# Mutating a nanobody against an arthropod receptor tyrosine kinase

The site on this arthropod receptor protein-tyrosine kinase posed a problem of mixed chemistry. Its helices and loops presented hydrophobic side chains among charged residues and exposed backbone groups, so a binder had to cover nonpolar surface without leaving polar groups unsatisfied.

Target sequence: MSRDIYRADYYRKGGRTMIPVKWMPPEAFLDGVFTTKTDVWSFGVLLWEVMTLGQLPYPGRGNTEVMQLVMDGGRLDSPSNCPAPVYGVMCQCWQRVPEERPTFATVLERLDYCLQVGTSACQPGGDSLRISC

Starting nanobody: QVQLVESGGGLVQAGGSLRLSCTASGRTDGSASTAWFRQAPGKERDRVSAISWSGSRTWYHDSVKGRFTISRDNAKNTVYLQMNSLKPEDTAVYYCAALGLDEDRGDYLKFYWGQGTQVTVSS

Backbone model:
């Protein structure tokens, strides 16, 4: 899978960043700032990959184009058949301000709740608001 | 491919000023985020200041805020660090670093580093 290839490259020696551009928040590619909150953003992209069953993020877009799109407030769309609360967690991971992003502990707690609700609330025909980040 | 050259270091008395320059050579048509780091003997290399890809955002470590000013001149491919009210604690080798696309793996960024310039602040 393409994610496994990026993990293999994550710890390459030299001055290369540990994560690829398409997994970076704006403060990482604009300012070179890498913190726990940058990891939370990258986890959101990973979660998106999981929910698409391994699609590459930002299909058809080059790395420079993605950086511009993200700087302008663009975000990945909700995957097909992704429960709205799960996409909501992704969107929280992609807050522009790093301090507004949840901690990993909070992300895991929210995902665990989503799995419980999704199991019990899996019914056809329910209206849900379109969530956009 | 991108090379960074620092200049402007030297010996200065406490309370004095220095202006460091970081000039990029090679292909620099894309904007690059640039930062100044410093490393005192026996210490880790610490970020001192940074200026964004576009030049519109700056950052300063608390220990230098109000005393140091980062700026860029895109016509000269040069980033400056104006250091005022220098203290002996500012003594270090100062490095500039630029963040840009990796020429070998364009899906990653790479930190490009200069060779460093010594700043010594005497009491």
């Amino acid at each position: 899978m393409s994610r496994d290839i990026y993990r293999a490259d994550y710890y390459r020696k030299g001055g290369r960043t540990m994560i690829p551009v398409k997994w970076m928040p704006p403060e990482a590619f604009l300012d070179g700032v890498f913190t726990t909150k940058t990891d939370v953003w990258s986890f959101g992209v990973l979660l998106w990959e999981v929910m698409t069953l391994g699609q590459l993020p930002y299909p058809g877009r080059g790395n420079t184009e993605v950086m511009q799109l993200v700087m302008d407030g663009g975000r990945l769309d909700s995957p097909s058949n992704c429960p709205a609360p799960v996409y909501g967690v992704m969107c929280q991971c992609w807050q522009r301000v790093p301090e507004e992003r949840p901690t990993f502990a909070t992300v895991l707690e929210r995902l665990d709740y989503c799995l419980q609700v999704g199991t019990s609330a899996c019914q056809p025909g329910g209206d849900s608001l379109r969530i956009s980040c | 491919q991108v090379q960074l050259v620092e200049s402007g270091g030297g010996l200065v008395q406490a309370g004095g000023s220095l202006r460091l320059s970081c000039t990029a050579s090679g292909r620099t048509d894309g904007s690059a985020s640039t930062a100044w780091f410093r490393q005192a003997p026996g210490k880790e290399r610490d970020r001192v200041s940074a200026i964004s890809w576009s030049g519109s955002r700056t950052w300063y470590h608390d220990s230098v805020k109000g005393r140091f000013t980062i700026s860029r001149d895109n016509a000269k491919n040069t980033v400056y660090l104006q250091m005022n009210s220098l203290k002996p604690e500012d003594t270090a080798v100062y490095y500039c670093a630029a963040l840009g696309l990796d020429e070998d793996r364009g899906d990653y960024l790479k930190f490009y580093w200069g060779q460093g310039t010594q700043v010594t602040v005497s009491s």

Residues were numbered sequentially along each chain, not by an antibody scheme. Every structure and outcome below was predicted, and none rested on a binding experiment. Each trial was compared with the baseline, the best design up to that point.

## Trial 1

Four CDR3 mutations were combined: Leu101 to Ile, Asp104 to Glu, Asp107 to Lys and Leu109 to Asp. The first two positions had only grazed the target, whereas Asp107 had paired backbones with target Val21. Leu109 had hydrogen-bonded to target Thr17 and nestled against Val21, Met24 and Phe29.

The variant underperformed severely in silico and had no reliable pose. Placing a carboxylate among hydrophobic side chains was a plausible cause, although no mutation was isolated.

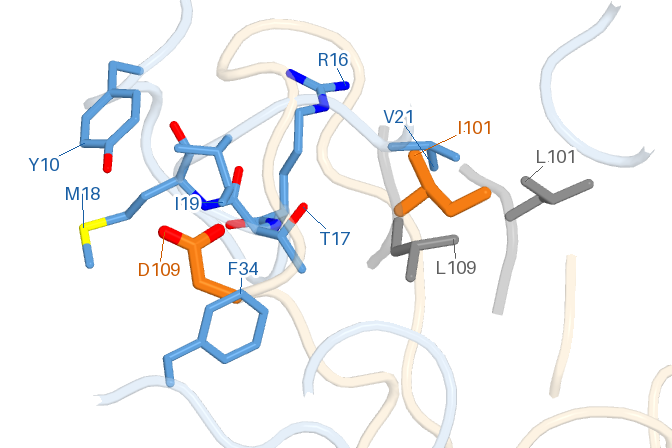
Leu109 to Asp and Leu101 to Ile overlaid on the earlier pose (old side chains gray, new orange), with target residues including Thr17 and Val21 in blue. Dashes in these pictures mark polar contacts in a single prediction; the text follows the consensus of the predictions, so the two can differ.

## Trial 2

This trial changed Ser52 to Pro in CDR2, and Asp107 to Val, Lys110 to Asp and Phe111 to Ser in CDR3. Ser52 had brushed target Leu30 and Asp31, and Lys110 had rested on target Gly15 and Arg16. Asp107 and Phe111 had made backbone hydrogen bonds to target Val21 and Gly15, respectively.

The set was predicted to destabilize the complex. Its placement was too uncertain to reveal which mutation was responsible.

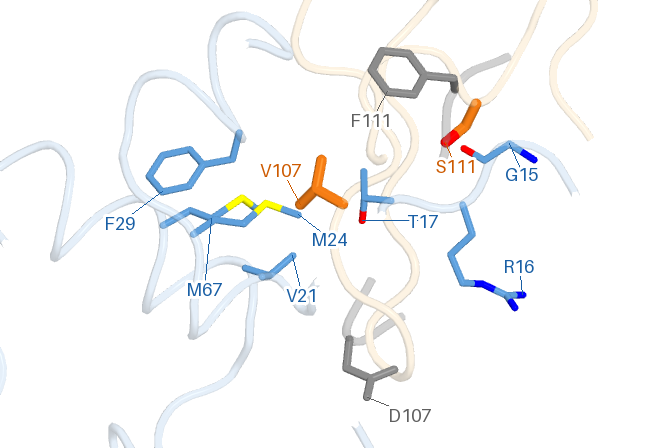
Asp107 to Val and Phe111 to Ser overlaid on the earlier pose, with target Gly15, Arg16 and Val21.

## Trial 3

Gly106 to Asp altered a CDR3 residue whose backbone had hydrogen-bonded to target Asn63.

The variant outperformed the starting design in silico and became the baseline. That bond persisted, binder Ser33 gained one to the backbone of target Phe29, and binder Ala50 met target Leu30, while Phe111 lost its bond to target Gly15. Replacing flexible glycine may have favored a different seating of the loop.

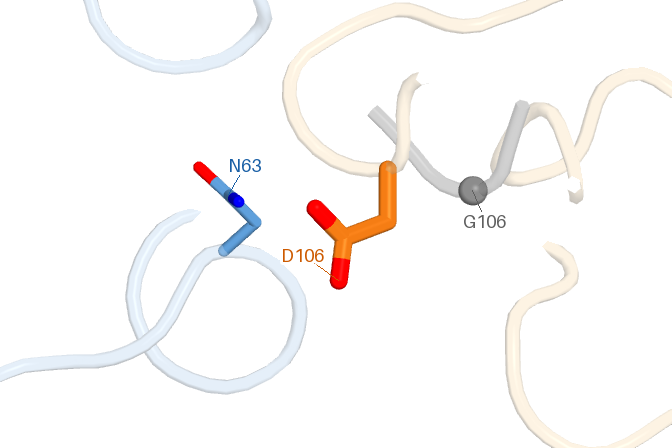
Gly106 to Asp beside target Asn63.

## Trial 4

Phe111 to Met removed a CDR3 ring that, in the new baseline, lay against target Tyr10 and Tyr11.

A large destabilization was predicted. Methionine restored the backbone bond to target Gly15 but lost the tyrosine packing, and binder Phe37 and Ala50 lost contact with target Tyr11 and Leu30, respectively. Aromatic packing apparently mattered more than the recovered bond.

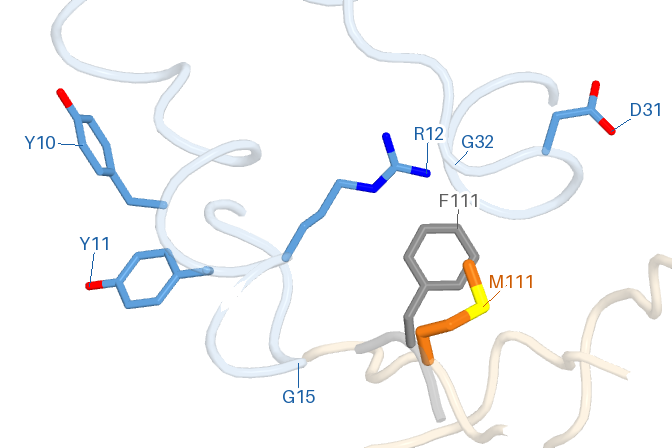
Phe111 to Met with target Tyr10, Tyr11 and Gly15.

## Trial 5

Leu109 to Lys replaced the CDR3 side chain lodged among target Thr17, Val21, Met24, Phe29 and Met67.

This variant fell far below the baseline in silico and could not be placed with confidence. As with aspartate in trial 1, burying a charge in this largely nonpolar patch was probably costly.

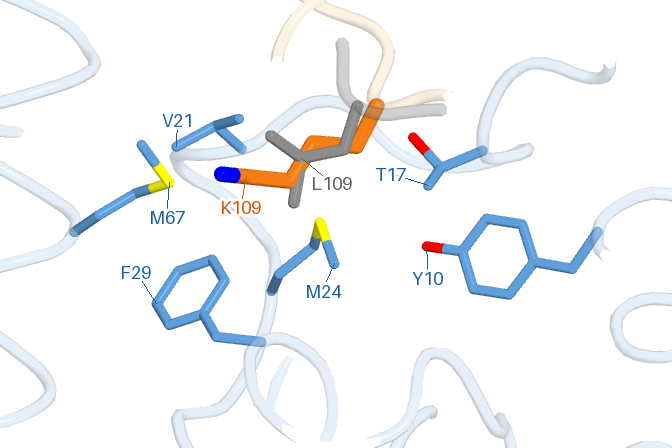
Leu109 to Lys overlaid on the earlier pose, with target Val21, Met24, Phe29 and Met67.

## Trial 6

Arg57 to Gln changed a CDR2 residue that had sat near the similarly charged target Arg96.

The mutation was predicted to stabilize the complex and joined Asp106 in the baseline. Glutamine hydrogen-bonded to target Arg96 and the Met71 backbone and packed against Met71, while binder Ala32 reached target Phe29. Exchanging repulsion for compatible contacts likely explained the gain.

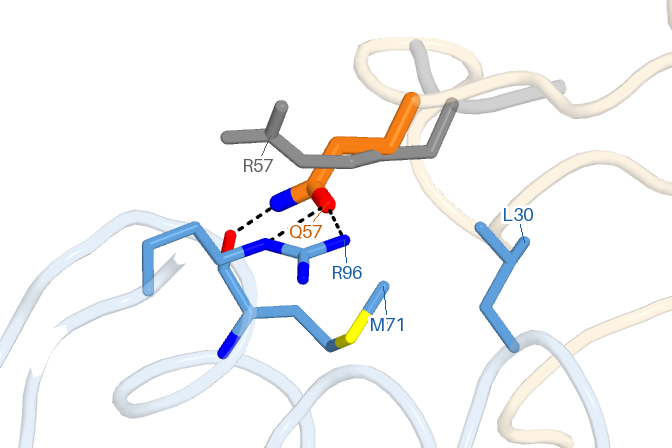
Arg57 to Gln with target Leu30, Met71 and Arg96.

## Trial 7

Trp59 to Tyr exchanged aromatic rings at a CDR2 position that had skimmed target Leu30 and Asp31.

Predicted stability was essentially unchanged, and the baseline was kept. Tyrosine still grazed Leu30, although binder Trp113 lost a hydrogen bond to the backbone of target Tyr11. The position appeared peripheral.

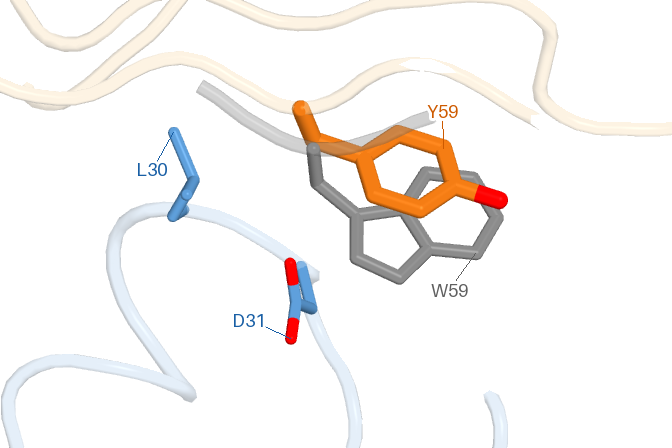
Trp59 to Tyr near target Leu30 and Asp31.

## Trial 8

Lys110 to Leu removed a charge from CDR3, where lysine had only lightly touched target Gly14 and Gly15.

The variant underperformed by a wide margin in silico, yielding no dependable pose. The sparse contacts of lysine did not explain so large an effect.

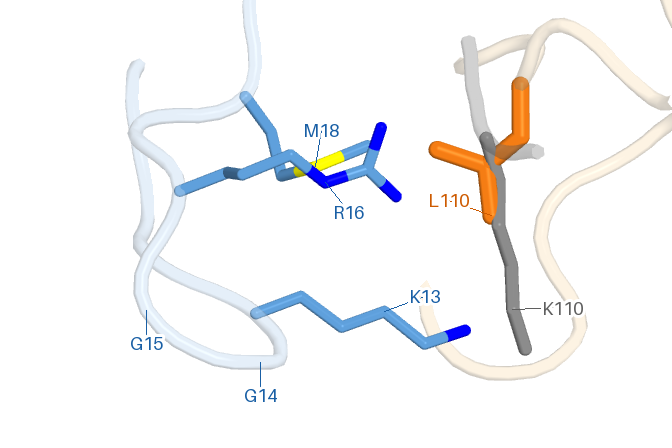
Lys110 to Leu near target Gly14, Gly15 and Arg16.

## Trial 9

Asp106 to Gln lengthened and neutralized the CDR3 residue whose backbone bonded to target Asn63.

The complex was predicted to be strongly destabilized. The bond survived and binder Trp53 and Phe111 gained contacts, but binder Ala32 left target Phe29, and binder Arg47 and Ala50 lost their hold on target Leu30. Aspartate thus seemed to act indirectly, through the seating of the nanobody.

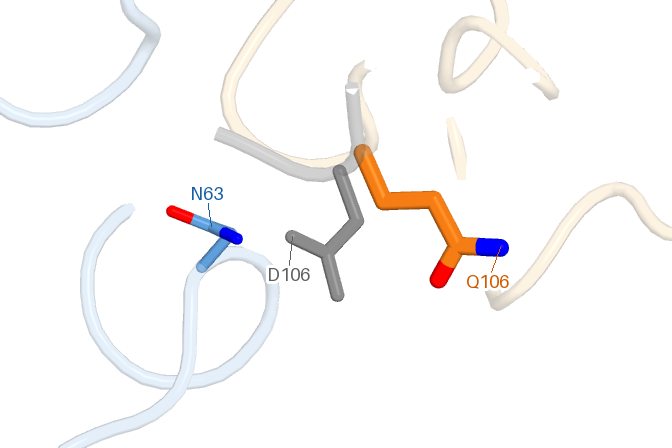
Asp106 to Gln beside target Asn63.

## Trial 10

Ser31 to Ala, Gln57 to Glu, Tyr108 to Phe and Phe111 to Val spanned all three CDRs. Ser31 had grazed target Met67, and Gln57 had bonded to target Met71 and Arg96. Tyr108 had covered target Arg16, Ile19 and Pro20, and Phe111 had met target Tyr10, Tyr11 and Gly32.

The combination underperformed in silico. In a shifted pose, Ala31 had no steady partner and Glu57 formed a salt bridge with target Arg3, while Phe108 and Val111 retained much of the earlier packing. Losing the Gln57 bonds may have contributed, but the effects were inseparable.

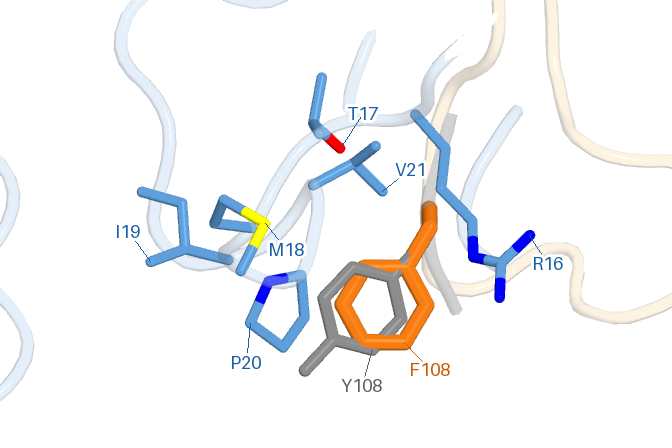
Tyr108 to Phe with target Met18, Ile19 and Pro20.

## Trial 11

CDR3 received Asp104 to Thr, Asp106 to Ser, Asp107 to Asn and Leu109 to Phe. The aspartates had, in order, brushed target Arg16 and made backbone bonds to Asn63 and Val21. Leu109 had occupied the patch around target Met24 and Phe29.

Severe destabilization was predicted, and no credible pose emerged. Phenylalanine may have crowded the patch, or losing the carboxylates may have disturbed the loop.

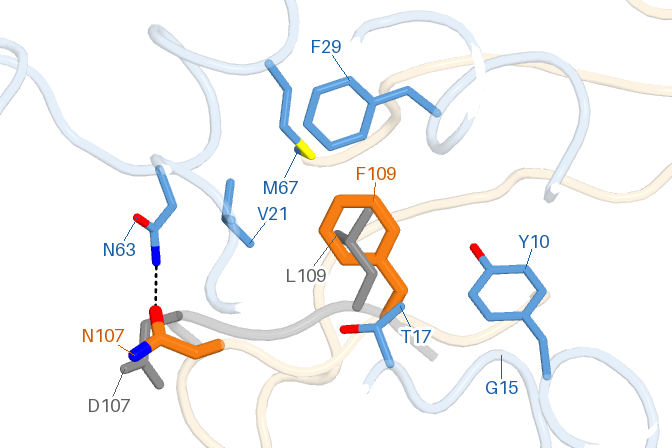
Leu109 to Phe and Asp107 to Asn with target Val21, Phe29 and Asn63.

## Trial 12

Tyr108 to Leu replaced the CDR3 ring lying across target Arg16, Ile19 and Pro20.

In silico, the variant greatly underperformed, and its orientation was unresolved. Within this baseline, branched leucine perhaps could not reproduce the broad contact of a flat ring.

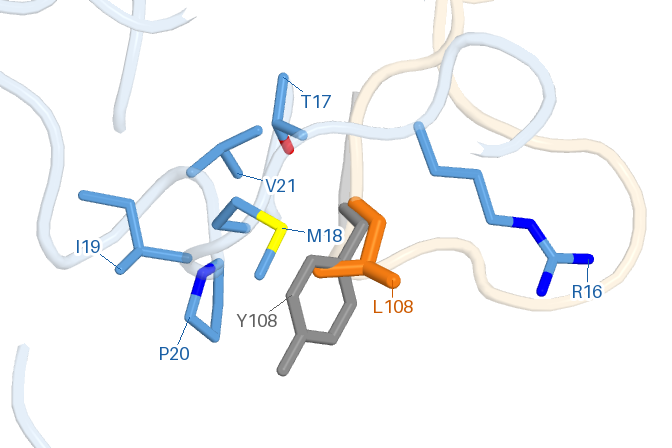
Tyr108 to Leu with target Arg16, Ile19 and Pro20.

## Trial 13

The mutations were Ser33 to Asp in CDR1, Ala50 to Met and Trp53 to His in CDR2, and Asp102 to Trp in CDR3. Ser33 had bonded to the backbone of target Phe29 and, like Ala50, touched target Leu30. Trp53 had leaned on target Gln68, and Asp102 had formed a salt bridge with target Arg16.

Together they were predicted to destabilize the complex greatly, with no trustworthy pose. Added bulk and charge near Leu30 and removal of the salt bridge were both possible causes.

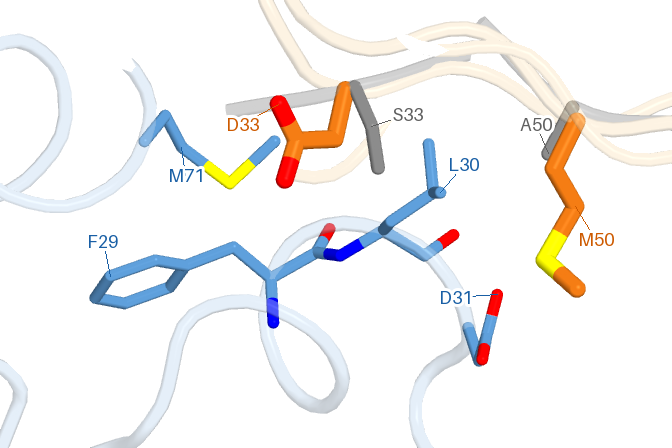
Ser33 to Asp and Ala50 to Met overlaid on the earlier pose, with target Phe29, Leu30 and Asp31.

## Trial 14

Ser52 to Arg enlarged a CDR2 residue in marginal contact with target Leu30 and Met71.

The variant underperformed the baseline in silico. Arginine packed against target Leu30 and formed a salt bridge with Asp31, but also approached Arg96, and binder Ala32 and Ser33 lost their contacts with target Phe29. Repulsion and CDR1 displacement probably outweighed the new ion pair.

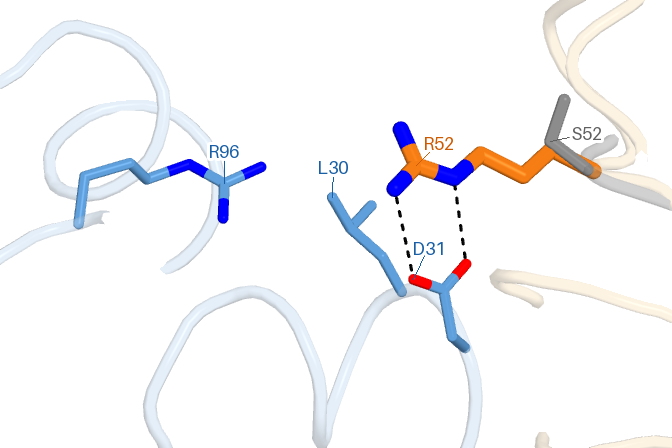
Ser52 to Arg, with the old binder overlaid on the new pose, near target Leu30, Asp31 and Arg96.

## Trial 15

Ser31 to Ile in CDR1 and Gln57 to Met in CDR2 accompanied Arg105 to Asn and Tyr108 to Val in CDR3. Ser31 had skimmed target Met67, and Gln57 had bonded to target Met71 and Arg96. Arg105 and Tyr108 had both contacted target Arg16, the tyrosine also covering Ile19 and Pro20.

The set was predicted to stabilize the complex and became the baseline. The pose shifted, with Met57 lying against target Pro26, Leu30, Met71 and Arg96, and binder Trp53 and Ser54 engaging target Asp72. Ile31 and Val108 made only glancing contacts, and Asn105 no steady one. Binder Asp102 lost its salt bridge, and Leu109 its bonds to target Thr17. Closer CDR2 packing may have compensated and made the ring at 108 dispensable, although no single mutation could be credited.

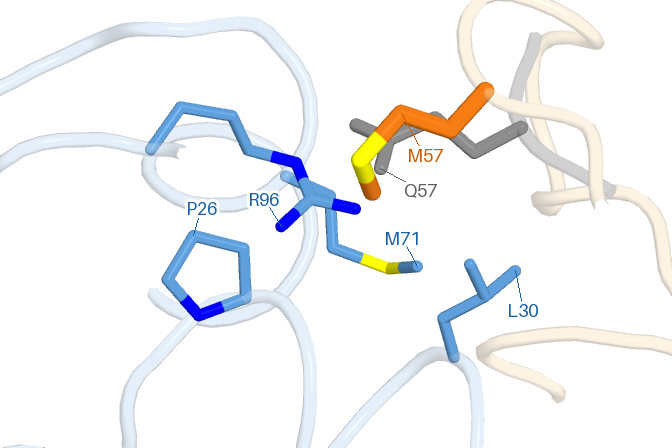
Gln57 to Met with target Pro26, Leu30, Met71 and Arg96.

## What the predictions favored

The trial 15 design was the best overall and far outperformed the start in silico. It carried Ser31 to Ile, Arg57 to Met, Arg105 to Asn, Gly106 to Asp and Tyr108 to Val.

Final nanobody: QVQLVESGGGLVQAGGSLRLSCTASGRTDGIASTAWFRQAPGKERDRVSAISWSGSMTWYHDSVKGRFTISRDNAKNTVYLQMNSLKPEDTAVYYCAALGLDEDNDDVLKFYWGQGTQVTVSS

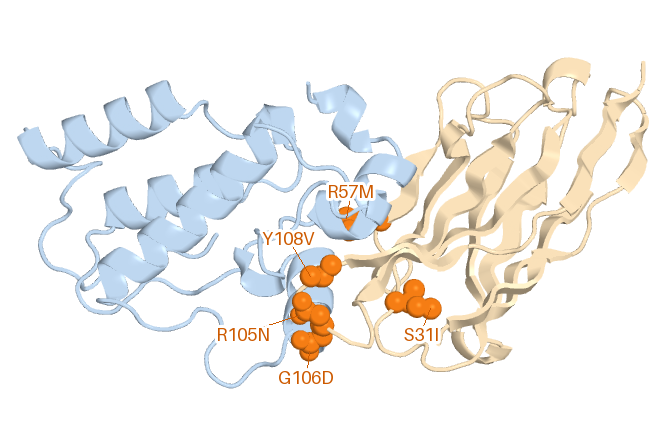
The final complex, with the target pale blue, the binder pale orange and side chains differing from the start as orange spheres.

The confidently modelled interface centered on target Phe29 and Leu30, covered by small binder residues at 32, 33 and 50 and leucines at 99 and 109. Polar contacts surrounded it: binder Asp106 and Asp107 bonded to target Asn63, and binder Ser54 and Ser56 to target Asp72. Framework Glu44 and Arg47 formed salt bridges with target Arg7 and Asp31, respectively.

The predictions favored an uncharged side chain at binder position 57, aspartate at 106, leucine at 109, lysine at 110 and phenylalanine at 111. Replacing Tyr108 was tolerated only alongside other mutations and a shifted pose. They disfavored charge at 109, arginine near target Arg96, and changes that loosened the binder's hold on target Phe29 and Leu30, even in exchange for a new hydrogen bond or salt bridge.